The starting design was a helical minibinder of 94 residues, modelled with its first two helices lying across strands and adjoining loops of the target, elongation factor P. All structures and outcomes here were computed rather than measured, so every effect on binding is a prediction.

Target sequence: MASTADFKNGLVLQIDGQLWQIVEFQHVKPGKGPAFVRTKLKNVVSGKVVDKTYNAGVKVETATVDRRDATYLYRDGSDFVFMDSEDFEQHPLPESLVGRLADFLLESMPVQIAFHDGTPLYLELPVSVELEVTHTEPGLQGDRSSAGTKPATVETGAEIQVPLFINTGDRLKVDTRDGSYLGRVNA

Starting design: SSPAARRRRARALAGLRQFLPLVRRYLYSREPLTPSQLRTQLVILAAIARVLGGGSDRRKARALRRLKRRYDRARSDEEKRRILREMLEVVEAR

In silico complex, binder last:
Amino acid sequence: MASTADFKNGLVLQIDGQLWQIVEFQHVKPGKGPAFVRTKLKNVVSGKVVDKTYNAGVKVETATVDRRDATYLYRDGSDFVFMDSEDFEQHPLPESLVGRLADFLLESMPVQIAFHDGTPLYLELPVSVELEVTHTEPGLQGDRSSAGTKPATVETGAEIQVPLFINTGDRLKVDTRDGSYLGRVNA
Amino acid sequence: SSPAARRRRARALAGLRQFLPLVRRYLYSREPLTPSQLRTQLVILAAIARVLGGGSDRRKARALRRLKRRYDRARSDEEKRRILREMLEVVEAR
Repeated sequence: MASTADFKNGLVLQIDGQLWQIVEFQHVKPGKGPAFVRTKLKNVVSGKVVDKTYNAGVKVETATVDRRDATYLYRDGSDFVFMDSEDFEQHPLPESLVGRLADFLLESMPVQIAFHDGTPLYLELPVSVELEVTHTEPGLQGDRSSAGTKPATVETGAEIQVPLFINTGDRLKVDTRDGSYLGRVNA
Repeated sequence: SSPAARRRRARALAGLRQFLPLVRRYLYSREPLTPSQLRTQLVILAAIARVLGGGSDRRKARALRRLKRRYDRARSDEEKRRILREMLEVVEAR
């Protein structure tokens, strides 16, 4: 338990079951009326930023987010199982928490897992990943358009939009944040 | 090594050994393994080798490192799978 006097950038607040990080705050002492604190809060999981104002001295609940390095090893039913890089403990993450990131997860891939009180909050991948194309149609060509895209299935089963020149067997660099094609990897 | 270091290695080894039933299931299944699935088994077995090399069983650690070098030079997934089976048997030997 803390108060507005303890506010600092990076402090994590627990509000209505969600975690919010202070990214900006300003103490205000008006000439008349009670002092208050304006904040910008970033949701730890979603990244959404909101403004919130607190009366000075209000008590708030805080939290610690612990980030651990890990390696993705395999699926076990609906869980993705990771090995902690430091103590080698298993960290099973449910499919619901991994979500769309499953499209970019390869066995043996390094990741970070964010924890609060021993409970995993979210999975963080490297900003890009290399994925092999397992199926794509040849580009429909006979015209000069190279600006078009087509779907390609990659080794994770995900579908990535790629330039028409991409062939089955090519390796792609893919942005793990939005699934966008970043380039072809030399063999 | 200090008593604290020995305790840390013992805990690390215990954690790693919890993966061994799955390693065995993968390596002795009838299905072919993908290159990434083979690499996953190697990651676990290599981590065990590193912990053993810190003093717990240096002879096993050396045997495992030699097998890892053979894995790195192997030219087929079948050969890699055989080497990983050898590594697993070294880990599980008394």

On binder helix 1, Ala12 and Leu16 rested against target Phe88, Leu22 met target Tyr74, and Phe19 lay among target Leu73, Tyr74, Met83 and Gln90. On helix 2, Thr40 and Ile44 touched target Leu73, Ala47 met target Phe88, Ser36 hydrogen-bonded to target Glu107, and Arg39 leaned on target Ser108. Each mutant was made from, and compared with, the best binder so far, called the template.

The first mutant carried Gln18Glu, at a helix 1 residue that grazed target Gln90. Given this substitution, the binder was predicted to bind less well. No reliable placement was obtained, so contacts could not explain the decline, although a new negative charge may be unwelcome near target Glu89.

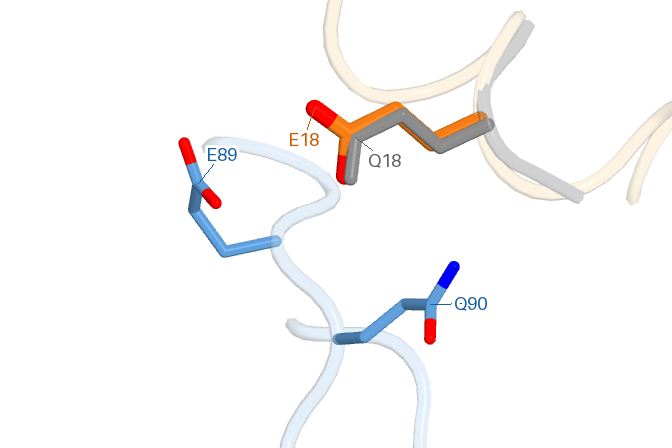
Gln18Glu is shown with target Glu89 and Gln90, the old side chain in gray, the new one in orange and target residues in blue. Each close-up shows one of several predicted models, with close polar atoms joined by dashes; a bond that most other predictions lack is treated as absent in the text.

Tyr26Arg replaced a helix 1 ring that lightly touched target Tyr74. With the template as the baseline, it raised predicted affinity greatly and was carried forward. Arg26 formed a salt bridge with target Glu107. Elsewhere, binder Arg11 paired with target Glu89, the Gly15 backbone hydrogen-bonded to target Gln90, and Arg39 to target Ser108, while Leu16 left target Phe88. Exchanging a marginal contact for a charge pair probably helped seat both helices.

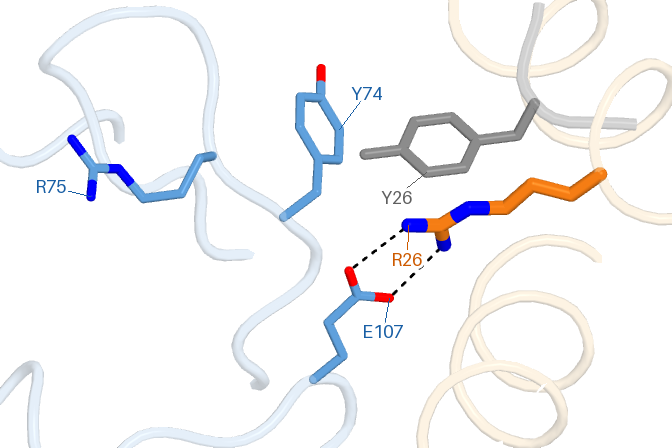
Tyr26Arg is shown with target Tyr74, Arg75 and Glu107.

Val43Phe enlarged a helix 2 residue that sat against target Thr71. Our model suggested that it severely hindered recognition. Phe43 reached target Met83 as well as Thr71, and Leu16 settled against target Met83 and Phe88, but Ala47 lost Met83 and the polar links from Arg11 and Gly15 disappeared. The ring may have been too bulky to preserve the surrounding fit.

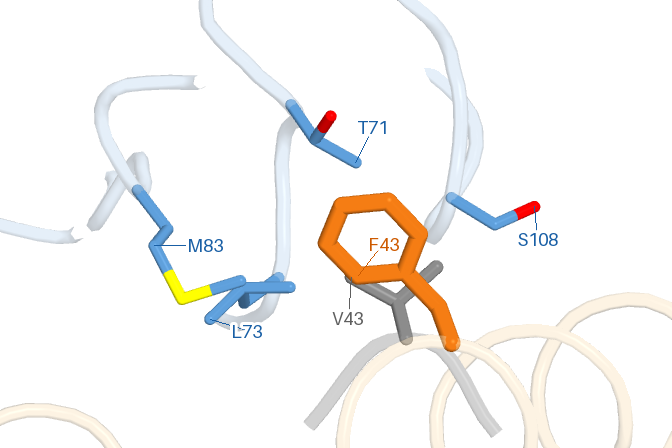
Val43Phe is shown with target Thr71, Leu73, Met83 and Ser108.

Phe19Tyr and Ser36Arg were introduced together. In the template, Phe19 contacted target Leu73, Tyr74 and Gln90, and Ser36 only brushed target Glu107 and Ser108. With both changes, the binder was expected to bind about as before. Tyr19 kept only Tyr74, whereas Arg36 touched target Leu106 and hydrogen-bonded to Ser108 and the Glu107 backbone. Binder Arg39 lost its hydrogen bond, and gains and losses may have cancelled.

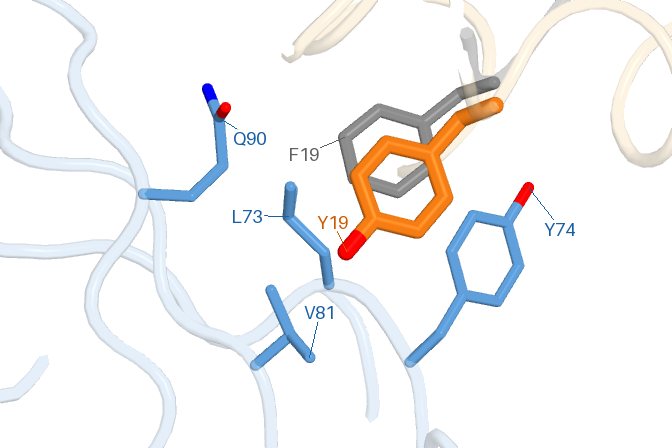
Phe19Tyr is shown with target Leu73, Tyr74, Val81 and Gln90.

Arg8Val and Arg26His removed two helix 1 arginines, the first skimming target Glu89 and the second paired with target Glu107. Relative to the template, computed affinity fell sharply, and the binder could not be placed with confidence. Histidine, shorter and mostly neutral, would be a poor salt-bridge partner, although its effect was not separated from that of Val8.

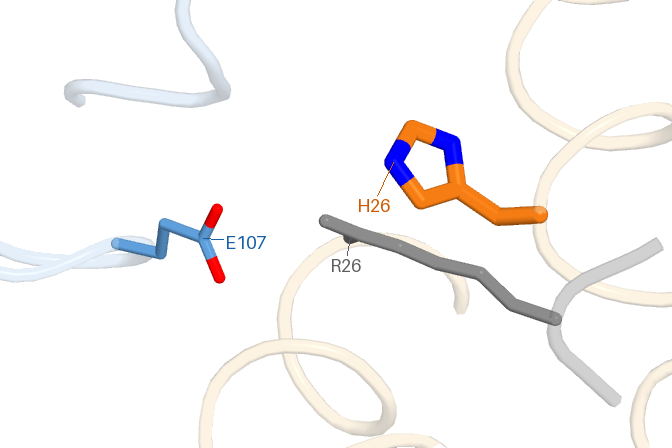
Arg26His is shown with target Glu107.

Ile44Phe and Arg50Lys altered helix 2 residues resting on target Leu73 and Phe88, respectively. The model indicated little effect on recognition. Both contacts persisted, and Phe44 also reached target Tyr74. Binder Ser36 gained contact with target Glu107, while Ala12 left Phe88 and Arg39 lost its hydrogen bond. Position 44 apparently had room for a ring, at least alongside Lys50.

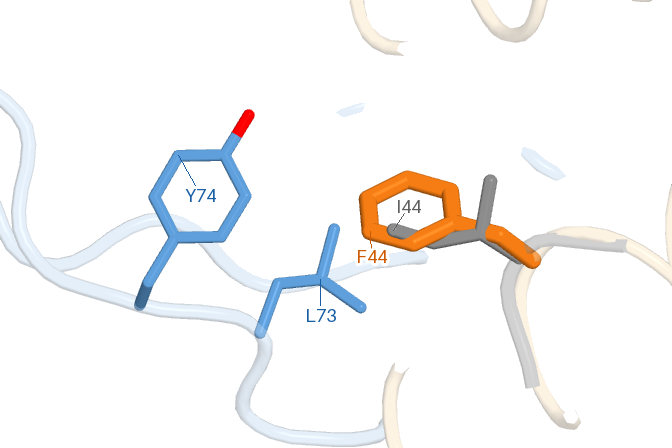
Ile44Phe is shown with target Leu73 and Tyr74.

Ala47Leu lengthened a small helix 2 side chain tucked against target Met83 and Phe88. With leucine there, the binder was predicted to bind far worse. Leu47 kept both partners and Leu16 regained Phe88, but the binder shifted, losing the polar links from Arg11, Gly15 and Arg39. Alanine probably allowed a close approach that leucine obstructed.

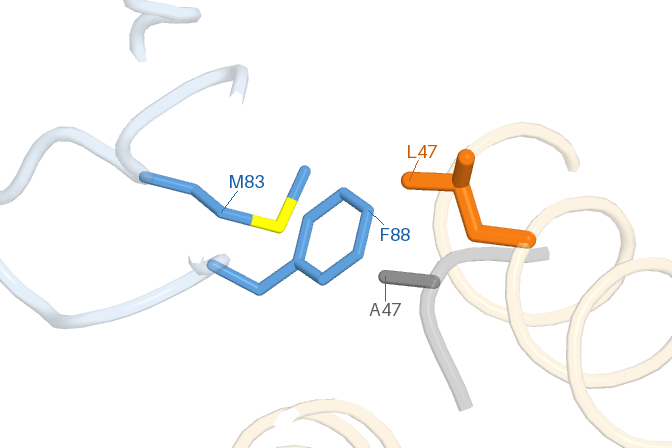
Ala47Leu is shown with target Met83 and Phe88.

Arg26Lys and Ala47Trp changed both the partner of target Glu107 and the alanine facing target Met83 and Phe88. Against the template, the pair lowered modelled affinity steeply and gave no dependable binding arrangement. Crowding by tryptophan would agree with the leucine result, but the shorter reach of lysine could also have contributed.

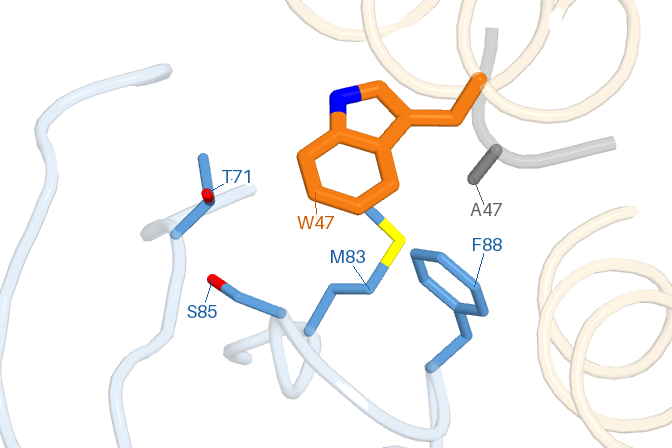
Ala47Trp is shown with target Thr71, Met83, Ser85 and Phe88.

Arg11Glu and Leu16Phe were combined on helix 1, where Arg11 paired with target Glu89 and Leu16 made glancing contact with target Met83, Phe88 and Gln90. Modelling suggested that recognition was greatly impaired. Glu11 had no stable partner, and Phe16 pressed against Met83 and Phe88. Charge repulsion, added bulk or both could have been responsible.

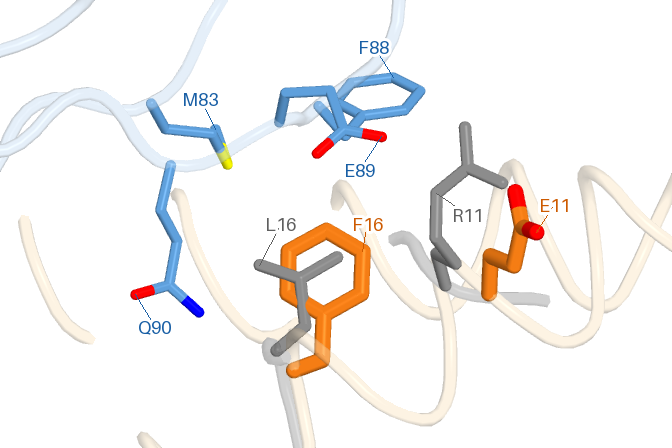
Leu16Phe and Arg11Glu are shown with target Met83, Phe88, Glu89 and Gln90.

Arg39Lys shortened a helix 2 residue that lay against target Ser108 and hydrogen-bonded to it. Given lysine, the binder was expected to bind much the same. Lys39 retained the contact without the hydrogen bond, implying that this bond contributed little.

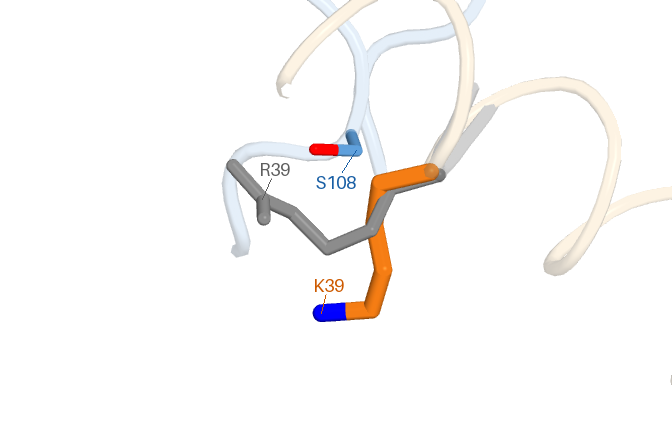
Arg39Lys is shown with target Ser108.

Thr40Ala and Val51Ala trimmed helix 2. Thr40 had touched target Leu73 and hydrogen-bonded to target Glu107 and the Ser108 backbone, and Val51 had met target Phe88. Predicted affinity stayed near the template's baseline. Ala40 lay against Glu107 and Ser108, while Ala51 made no lasting contact. The Arg11 and Gly15 links were lost, as was Ala47's contact with target Met83. New packing of binder Leu16 on Phe88 and Phe19 on Met83 may have compensated.

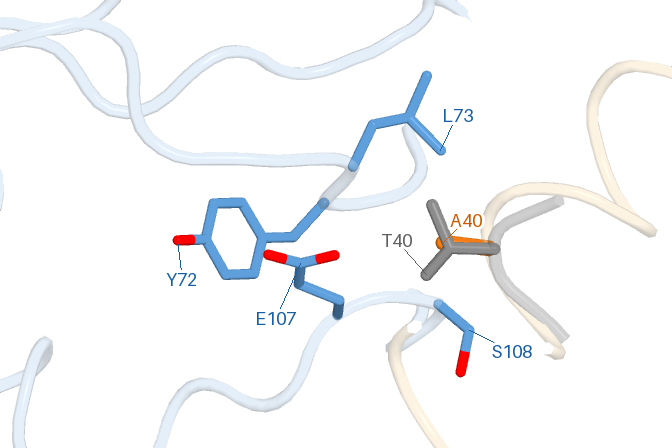
Thr40Ala is shown with target Tyr72, Leu73, Glu107 and Ser108.

Phe19Arg replaced the ring contacting target Leu73, Tyr74 and Gln90, and was accompanied by Arg65Glu at a helix 3 position with no stable target contact. Our model suggested that the pair enhanced recognition, and this mutant became the template. Arg19 lay along Tyr74 and Gln90 and hydrogen-bonded to both, Ser36 gained contact with target Glu107, and Glu65 remained unengaged. Arginine's long chain and polar tip plausibly suited this partly polar patch, but neither substitution was tested alone.

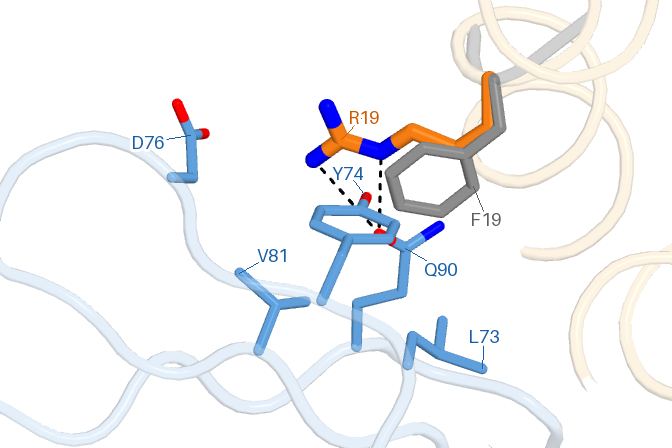
Phe19Arg is shown with target Leu73, Tyr74, Asp76, Val81 and Gln90.

Ala47Leu was then made in the new template, where the alanine still faced target Met83 and Phe88. So modified, the binder was predicted to bind much more weakly, and its position on the target was uncertain. The repeated penalty supported a size limit at this site.

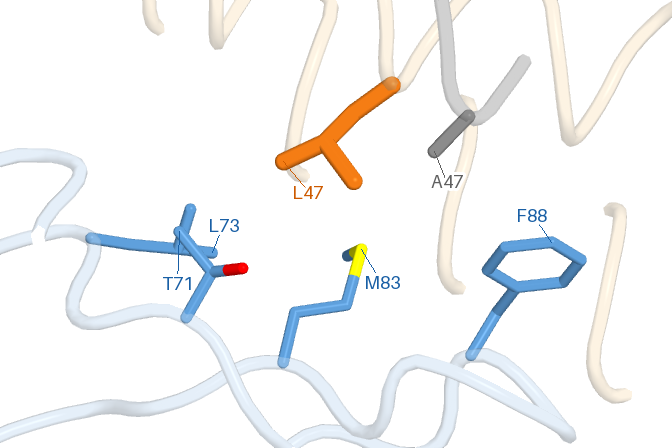
Ala47Leu is shown with target Thr71, Leu73, Met83 and Phe88.

Arg19Leu exchanged the side chain hydrogen-bonded to target Tyr74 and Gln90 for a nonpolar one. Compared with the template, computed affinity was about level. Leu19 touched only Gln90, so the arginine's hydrogen bonds appeared dispensable, and contacts alone did not explain the earlier gain from Phe19Arg with Arg65Glu.

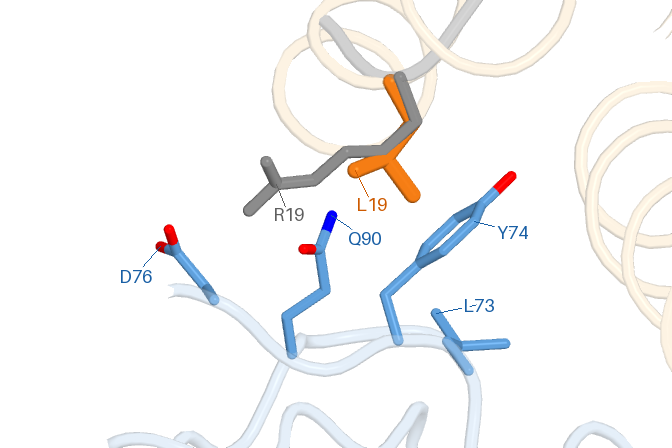
Arg19Leu is shown with target Leu73, Tyr74, Asp76 and Gln90.

Arg11Pro replaced the salt-bridge partner of target Glu89. The model indicated essentially unchanged recognition. Pro11 scarcely reached Glu89, and proline usually strains a helix, yet neither drawback registered. The penalty for Arg11Glu with Leu16Phe therefore probably reflected something beyond loss of the salt bridge.

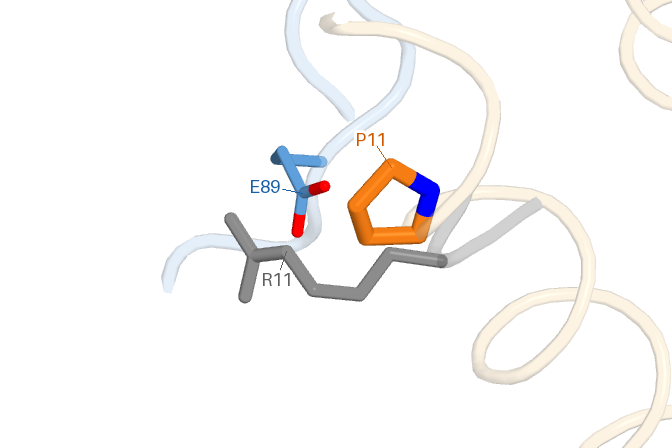
Arg11Pro is shown with target Glu89.

The best design overall carried Tyr26Arg, Phe19Arg and Arg65Glu. Its interface was modelled with confidence, and it was predicted to bind far better than the starting design.

Final design: SSPAARRRRARALAGLRQRLPLVRRRLYSREPLTPSQLRTQLVILAAIARVLGGGSDRRKARALERLKRRYDRARSDEEKRRILREMLEVVEAR

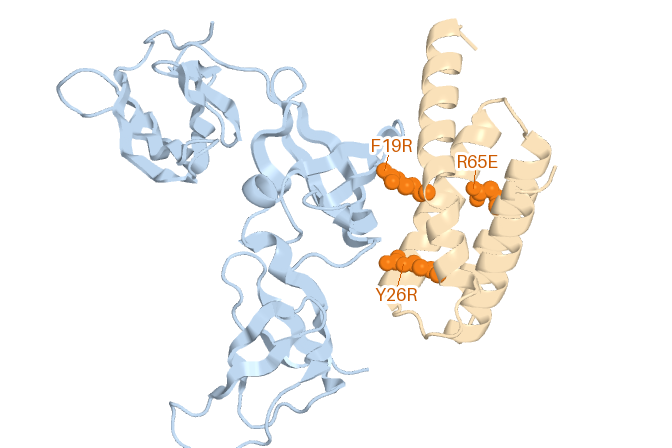
The final complex is shown with the target in pale blue, the binder in pale orange and the side chains that differ from the start as orange spheres.

Taken together, the predictions favored arginine at binder position 26, facing target Glu107, and compact side chains along the target's Thr71, Met83 and Phe88 surface, namely valine at 43 and alanine at 47. At position 19, beside target Tyr74 and Gln90, arginine and leucine served similarly in the presence of binder Glu65. The Arg11 salt bridge and the Arg39 hydrogen bond each appeared optional. The predictions argued against added bulk at binder positions 43 and 47 and against glutamate at 18. They also disfavored replacing Arg26, placing an acid at 11 or placing a ring at 16, although these changes were examined only in double mutants.